Tuning a nanobody against bacterial SoxS

SoxS is a small bacterial transcriptional activator of the response to superoxide stress. The site in question is mostly helical, with hydrophobic side chains lying among polar and charged ones.

Target sequence: MSHQKIIQDLIAWIDEHIDQPLNIDVVAKKSGYSKWYLQRMFRTVTHQTLGDYIRQRRLLLAAVELRTTERPIFDIAMDLGYVSQQTFSRVFRRQFDRTPSDYRHRL

Starting nanobody (VHH): QVQLQESGGGLVQAGGSLRLSCTASGRTFLIFLMGWFRQAPGKEREFVATVLSNRRITDYADSVKGRFTISRDNAKNTVYLQMNSLKPEDTAVYYCAAIDVSPGGSPLQFRYWGQGTQVTVSS

Predicted complex (target, then binder):
């Protein structure tokens, strides 16, 4: 099985579980590869680290939830594993050039 | 780059059903949000439905809620639109669209588009 096929299948699994606890240990166990080998394959195929991929996908999940639900911003941040709403807002603004509140209200 | 191809359009009587499919190819790991838009003759393209990569978060235009269901098969890189209780006003070209993981951009700004599939609902 090619590295591309392995990573494509893994990405499909990650995307289906993106709103659940995921870390490198969980993903490596699912894949059956060592953490080091998995990271090497993932970077070769996607040109980014597994951690960066998961982080970016979770920020996109937050953006969709902000526009499609009325969930409190605090709850969205905590569910995505941020230590505080303040930290989440800083990271979100860096990615989307506006705060979560502004983004929700289409500002 | 990502390519999107729609299928499943056609002619159907009012009250009938159709299922549209959209298959993504190329660098599909870039795709996060997939959805459907439609454009009737002489009108602007309008949002129909979206589904997130986790398959649990969906959104619908008010005009189609309760009648249309969007779903997604990540292993096949395919999104589906099940259209029930079709009305003549649903007649349009339906476009598949996708958002990638793009730094600095809006995640609701669809970057990839299919060429469209015609849906015609006769009375």
């Amino acid at each position: 099985m090619s590295h591309q096929k392995i990573i494509q299948d893994l990405i499909a699994w990650i995307d289906e579980h993106i709103d659940q606890p995921l870390n490198i240990d969980v993903v490596a166990k699912k894949s059956g590869y060592s953490k080091w080998y998995l990271q090497r394959m993932f970077r070769t195929v996607t040109h980014q680290t597994l951690g960066d991929y998961i982080r970016q996908r979770r920020l996109l999940l937050a953006a969709v939830e902000l526009r499609t639900t009325e969930r409190p911003i605090f709850d969205i941040a905590m569910d995505l594993g941020y230590v505080s709403q303040q930290t989440f807002s800083r990271v979100f603004r860096r990615q989307f050039d506006r705060t979560p509140s502004d983004y929700r209200h289409r500002l | 780059q990502v390519q999107l191809q729609e299928s499943g359009g056609g002619l159907v009587q009012a009250g009938g059903s159709l299922r549209l499919s959209c298959t993504a190819s190329g660098r599909t790991f870039l795709i996060f949000l997939m959805g459907w838009f439609r454009q009737a003759p002489g009108k602007e393209r309008e949002f129909v439905a979206t589904v997130l990569s986790n398959r649990r978060i969906t959104d619908y235009a008010d005009s189609v809620k309760g009648r249309f269901t969007i779903s997604r098969d990540n292993a096949k890189n395919t999104v589906y639109l099940q259209m029930n209780s079709l009305k003549p006003e649903d007649t349009a070209v339906y476009y598949c669209a996708a958002i990638d993981v793009s730094p600095g951009g809006s995640p609701l700004q669809f970057r990839y588009w299919g060429q469209g599939t015609q849906v015609t609902v006769s009375s």

All structures and binding outcomes here come from computational prediction, and none has been measured. Numbering runs sequentially along each chain and follows no antibody scheme. Every substitution is in the nanobody, and each design is built on and compared with the baseline, the best design so far. At the outset that is the starting nanobody, which cannot be placed reliably on SoxS.

The first design combines L52F, R56Q and D59G in CDR2, and it ranks lower. It enlarges a hydrophobic side chain and removes two charges, but neither version has a dependable pose to explain the drop.

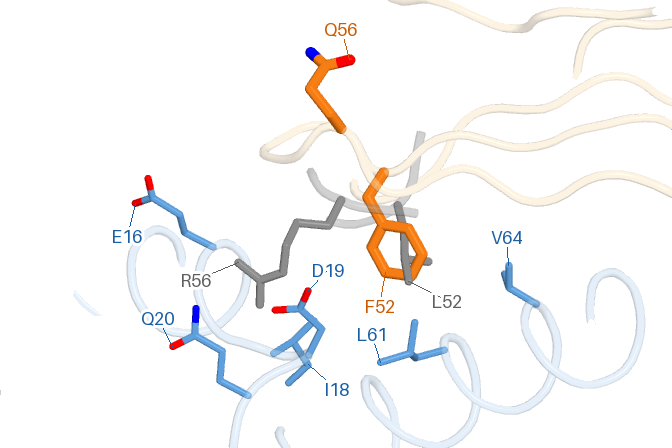
L52F and R56Q, with old side chains in gray, new ones in orange, and target residues including D19, L61 and V64 in blue. These views use one predicted model apiece and draw its polar contacts as dashes; the discussion ignores those that don't recur across predictions.

G104L in CDR3 scores about level with the baseline and is not kept. Replacing a flexible glycine with leucine adds hydrophobic surface, yet the placement stays uncertain.

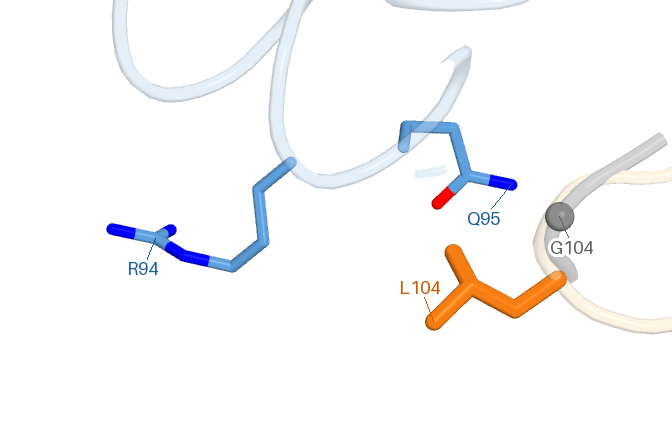
G104L with target residues R94 and Q95.

F29I, I31F and L33V together are inferior by the score. They redistribute hydrophobic bulk within CDR1 without settling the pose, and none can be blamed individually.

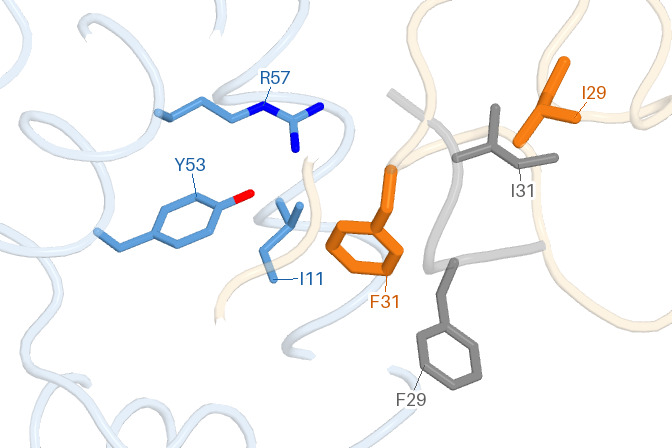
F29I and I31F, with the old binder laid onto the new pose, beside target I11, Y53 and R57.

F32D, also in CDR1, ranks lower. There are no trustworthy contacts to compare, but the result suggests that an aromatic ring suits this position better than a small acid.

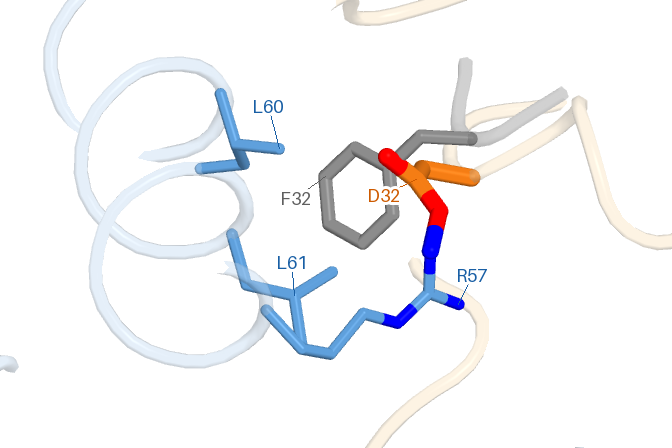
F32D with target R57, L60 and L61.

With Q109E in CDR3, the rank is essentially unchanged. The side chain keeps its size and gains a negative charge, the pose remains unresolved, and the substitution is dropped.

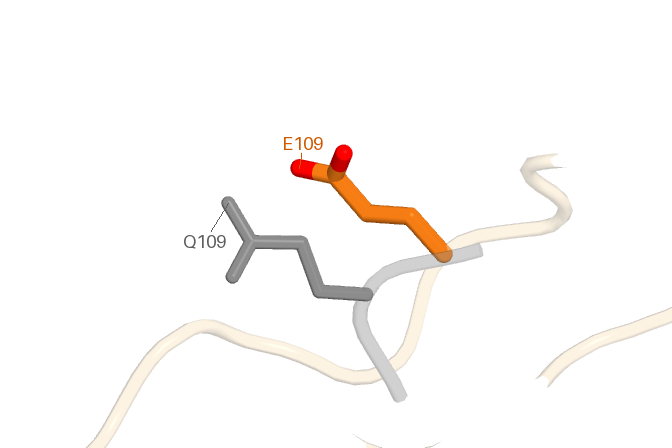
Q109E, with no target residue close enough to draw.

L33F is inferior by the score. A larger ring may fit poorly at this end of CDR1, though without a reliable pose that is only a guess.

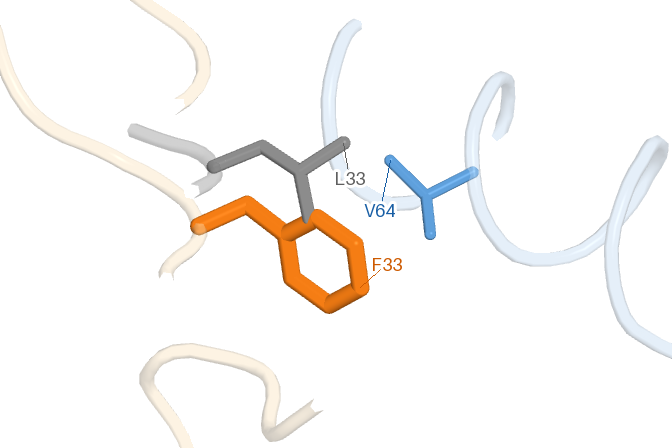
L33F with target V64.

Combining F29Y, N54R and L108I, one in each CDR, lowers the rank. The design adds a hydroxyl and a positive charge and moves an aliphatic branch, and the uncertain placement cannot show which matters.

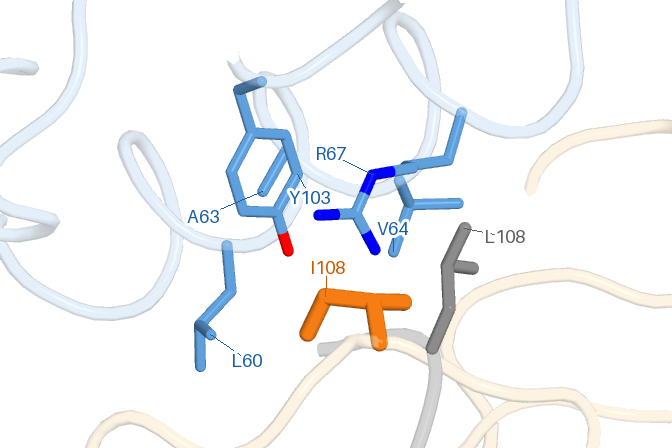
L108I with target L60, A63, V64, R67 and Y103.

V101P in CDR3 ranks about the same as the baseline. The valine version has no settled pose, whereas the proline rests against target Q56 and L60, perhaps because it stiffens the loop. The clearer placement brings no real gain in rank, so valine stays.

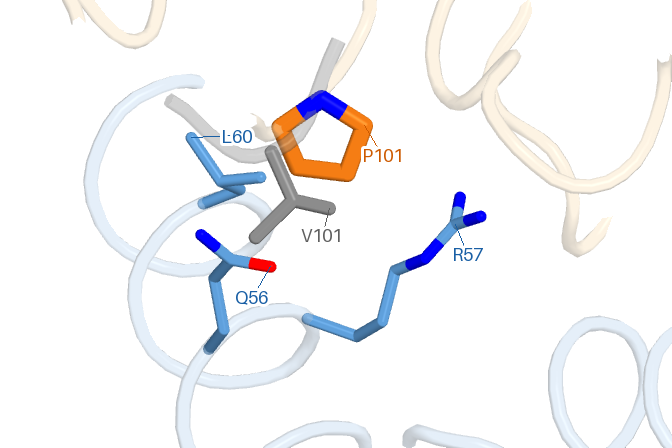
V101P with target Q56, R57 and L60.

I57V in CDR2, with V101I and S102D in CDR3, ranks lower. Two small changes in aliphatic size accompany a new negative charge, with no dependable contacts to interpret. The starting sequence is still the baseline.

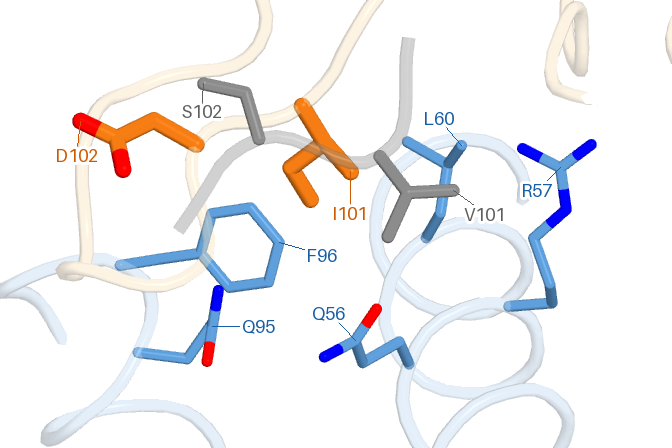
V101I and S102D with target Q56, R57, L60, Q95 and F96.

L52V in CDR2 is superior by the score and becomes the baseline. Where the leucine version could not be placed, this nanobody adopts a defined pose with V52 against target V64. A shorter, beta-branched side chain may let CDR2 sit closer to this hydrophobic stretch of helix. That would fit the lower rank of the design containing L52F, although it carried other changes too.

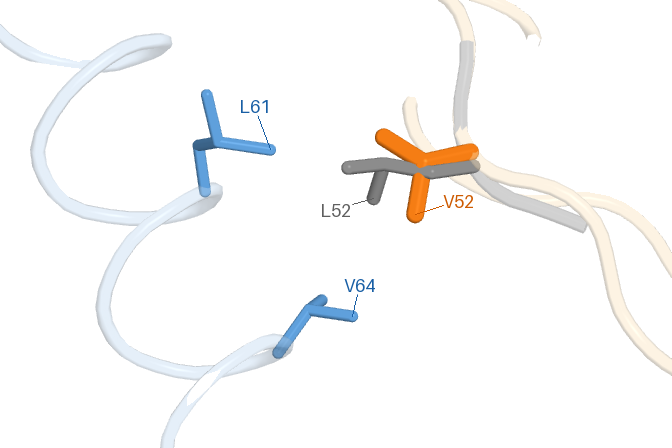
L52V with target L61 and V64.

R27L and F32S in CDR1, with R56Y in CDR2, rank far lower. In the baseline, binder F32 lies against target R57, L60, L61 and V64, binder R56 forms a salt bridge with target D19, and binder R27 grazes target V45 and H47. After the substitutions, the pose is no longer reliable. Serine cannot cover a hydrophobic patch as phenylalanine does, and the F32D result also makes the ring a likely culprit, but losing either arginine could contribute.

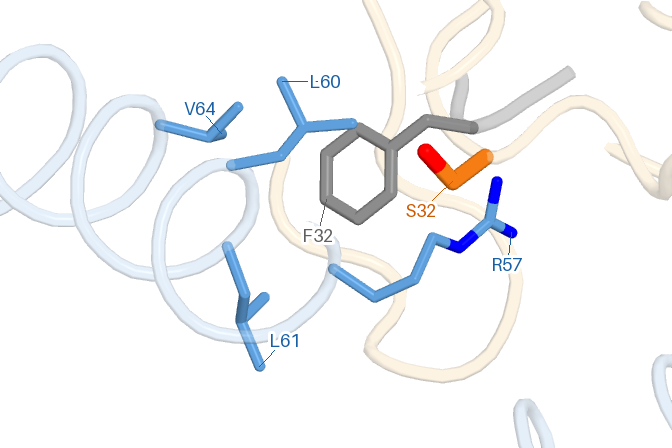
F32S with target R57, L60, L61 and V64.

S53V in CDR2 and P107R in CDR3 rank far higher, and both are carried forward. Binder P107 had no consistent contact, while the arginine lies against target F96 and forms a salt bridge with target D97. Its length and flat, charged tip suit an aromatic residue next to an acid. Binder S53 sat against target D15, whereas the valine only brushes target D15 and R57.

The pose also shifts. In CDR1, R27 gains a hydrogen bond to the backbone of target V45, F29 meets target Q8, and L30 meets target Y53. In exchange, binder R55 loses its salt bridge to target E16, and binder I57 and V101 lose their packing against target L61 and L60, respectively. The new arginine is a tempting explanation, but neither substitution is tested alone, and the gain may reflect the whole rearrangement.

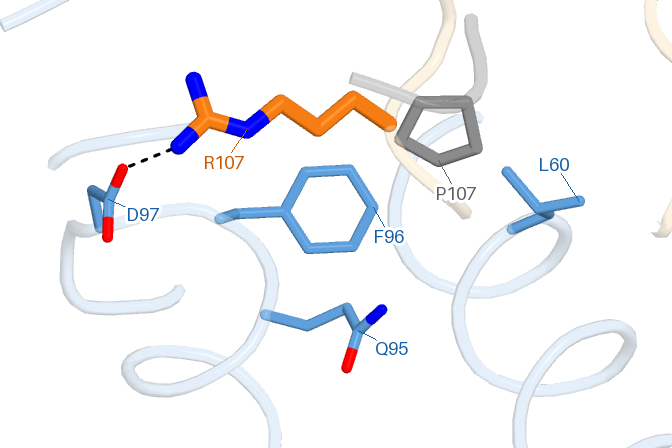
P107R with target L60, Q95, F96 and D97.

P103S in CDR3 is superior by the score and joins the baseline. The proline touched target H47 and Q48, and the serine keeps only the Q48 contact. Elsewhere, backbone hydrogen bonds appear from binder V53 to target R57 and from binder S106 to target Q56. Removing the proline's constraint plausibly lets the loops settle against these polar side chains.

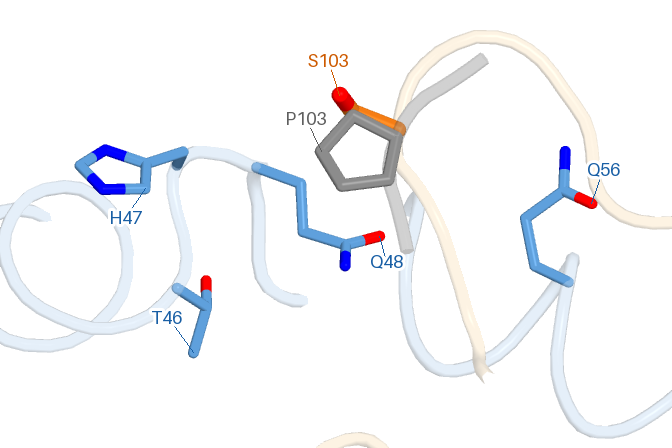
P103S with target T46, H47, Q48 and Q56.

Pairing I31L in CDR1 with I57K in CDR2 sends the rank far lower. Both isoleucines made only glancing contact, binder I31 with target R57 and binder I57 with target L61 and V64. Even so, replacing them leaves no dependable pose.

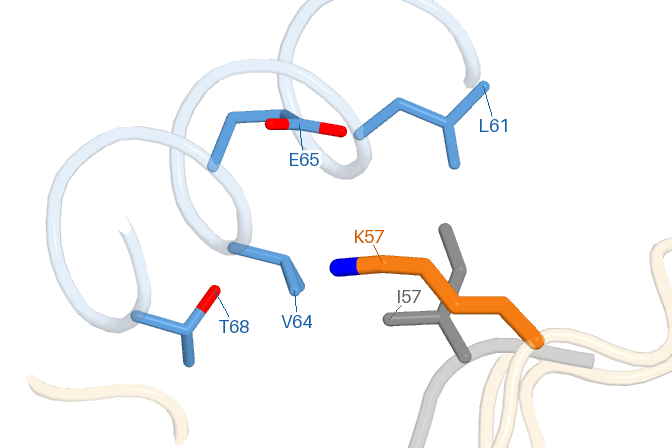
I57K with target L61, V64, E65 and T68.

I57K alone is also far inferior by the score. The light contact with target L61 and V64 again gives way to an uncertain placement, so the lysine is enough to do the damage. A positive charge may be hard to accommodate in CDR2 as it stands, directly after binder R55 and R56.

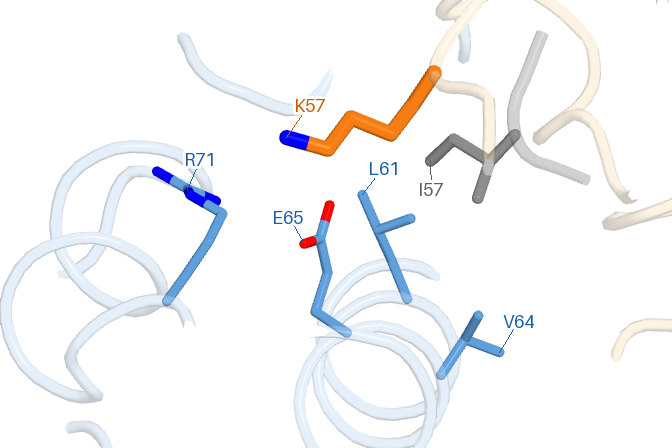
I57K with target L61, V64, E65 and R71.

I31L, R56D and I57K together rank higher, and all three enter the baseline. Where the isoleucine only skimmed the surface, binder K57 lies along target V64 and forms a salt bridge with target E65, using both its hydrocarbon stem and its charged end. Binder L31 grazes target R57 just as I31 did, and neither R56 nor D56 of the binder holds a consistent target contact in this comparison. Binder V52 loses its packing against target V64, as does binder S106 against target Q56.

This design differs from the much lower-ranked I31L and I57K pair only by R56D, so the aspartate makes the difference in that background. Direct contacts do not explain why. One reasonable inference is that it breaks up a run of three positive residues, helping the loop present the lysine to target E65. Whether R56D would help alone is untested.

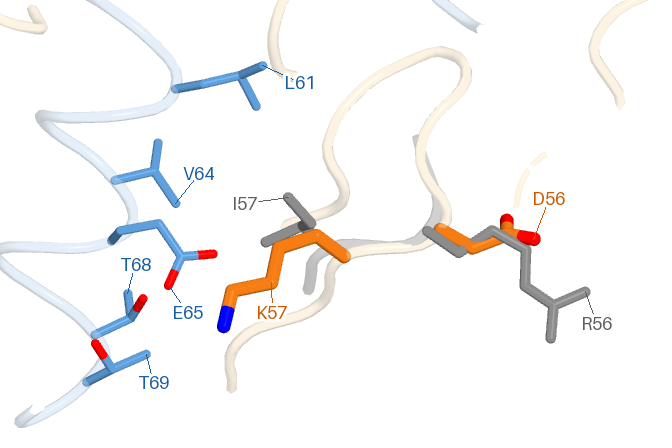
I57K and R56D with target L61, V64, E65, T68 and T69.

F29Y in CDR1 roughly ties with the baseline and is not adopted. The phenylalanine sits against target Q8, I11 and V45. Tyrosine keeps Q8 and V45, loses I11, and hydrogen bonds to the target's V45 backbone, while binder R27 loses its own bond to that backbone. Binder S106 regains its packing against target Q56. The gains and losses appear to cancel.

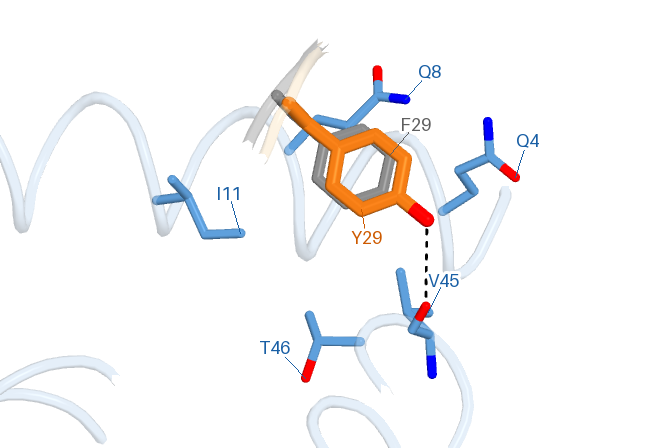
F29Y with target Q4, Q8, I11, V45 and T46.

The best design overall carries I31L, L52V, S53V, R56D, I57K, P103S and P107R. It ranks far higher than the start, and its interface is predicted with confidence.

Final sequence: QVQLQESGGGLVQAGGSLRLSCTASGRTFLLFLMGWFRQAPGKEREFVATVVVNRDKTDYADSVKGRFTISRDNAKNTVYLQMNSLKPEDTAVYYCAAIDVSSGGSRLQFRYWGQGTQVTVSS

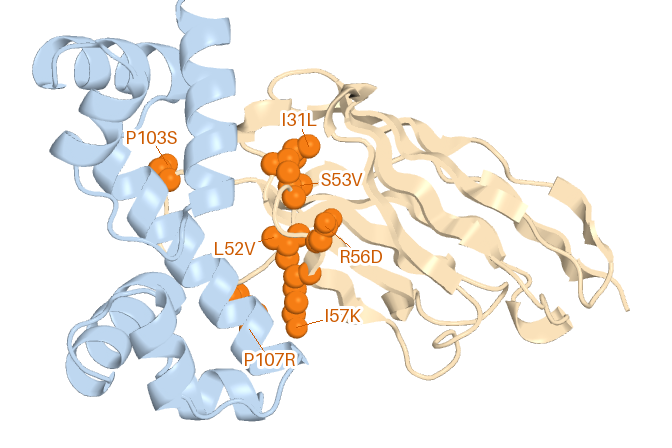
The whole final complex, with the target in pale blue, the binder in pale orange, and side chains that differ from the start as orange spheres.

The predictions favor a binder that covers the hydrophobic helix surface of SoxS. That means an aromatic ring at binder position 32 over target R57, L60, L61 and V64, supported by binder L108 against target A63 and V64. Nonpolar side chains extend the interface, with binder L30 on target T46 and Y53 and binder V101 on target Y53 and Q56. At binder position 29, phenylalanine and tyrosine serve about equally against target Q8 and V45.

Around this core, the favored model pairs polar groups. Binder R55 and K57 form salt bridges with target D19 and E65, respectively. Binder N54 hydrogen bonds to target D15 and binder R27 to target V45 and H47, while binder D59 rests on target T68. The binder backbone at positions 53, 101 and 102 bonds to target R57, Q48 and Q56, in that order. The predictions also favor a compact valine at binder position 52, serine over proline at 103, and V53 with R107 as a pair, although the arginine's contacts are not among the main ones in the final model.

They argue against a small polar residue at binder position 32, phenylalanine at 33, and lysine at 57 while arginine remains at 56. In these designs, that lysine is favored only with an aspartate beside it.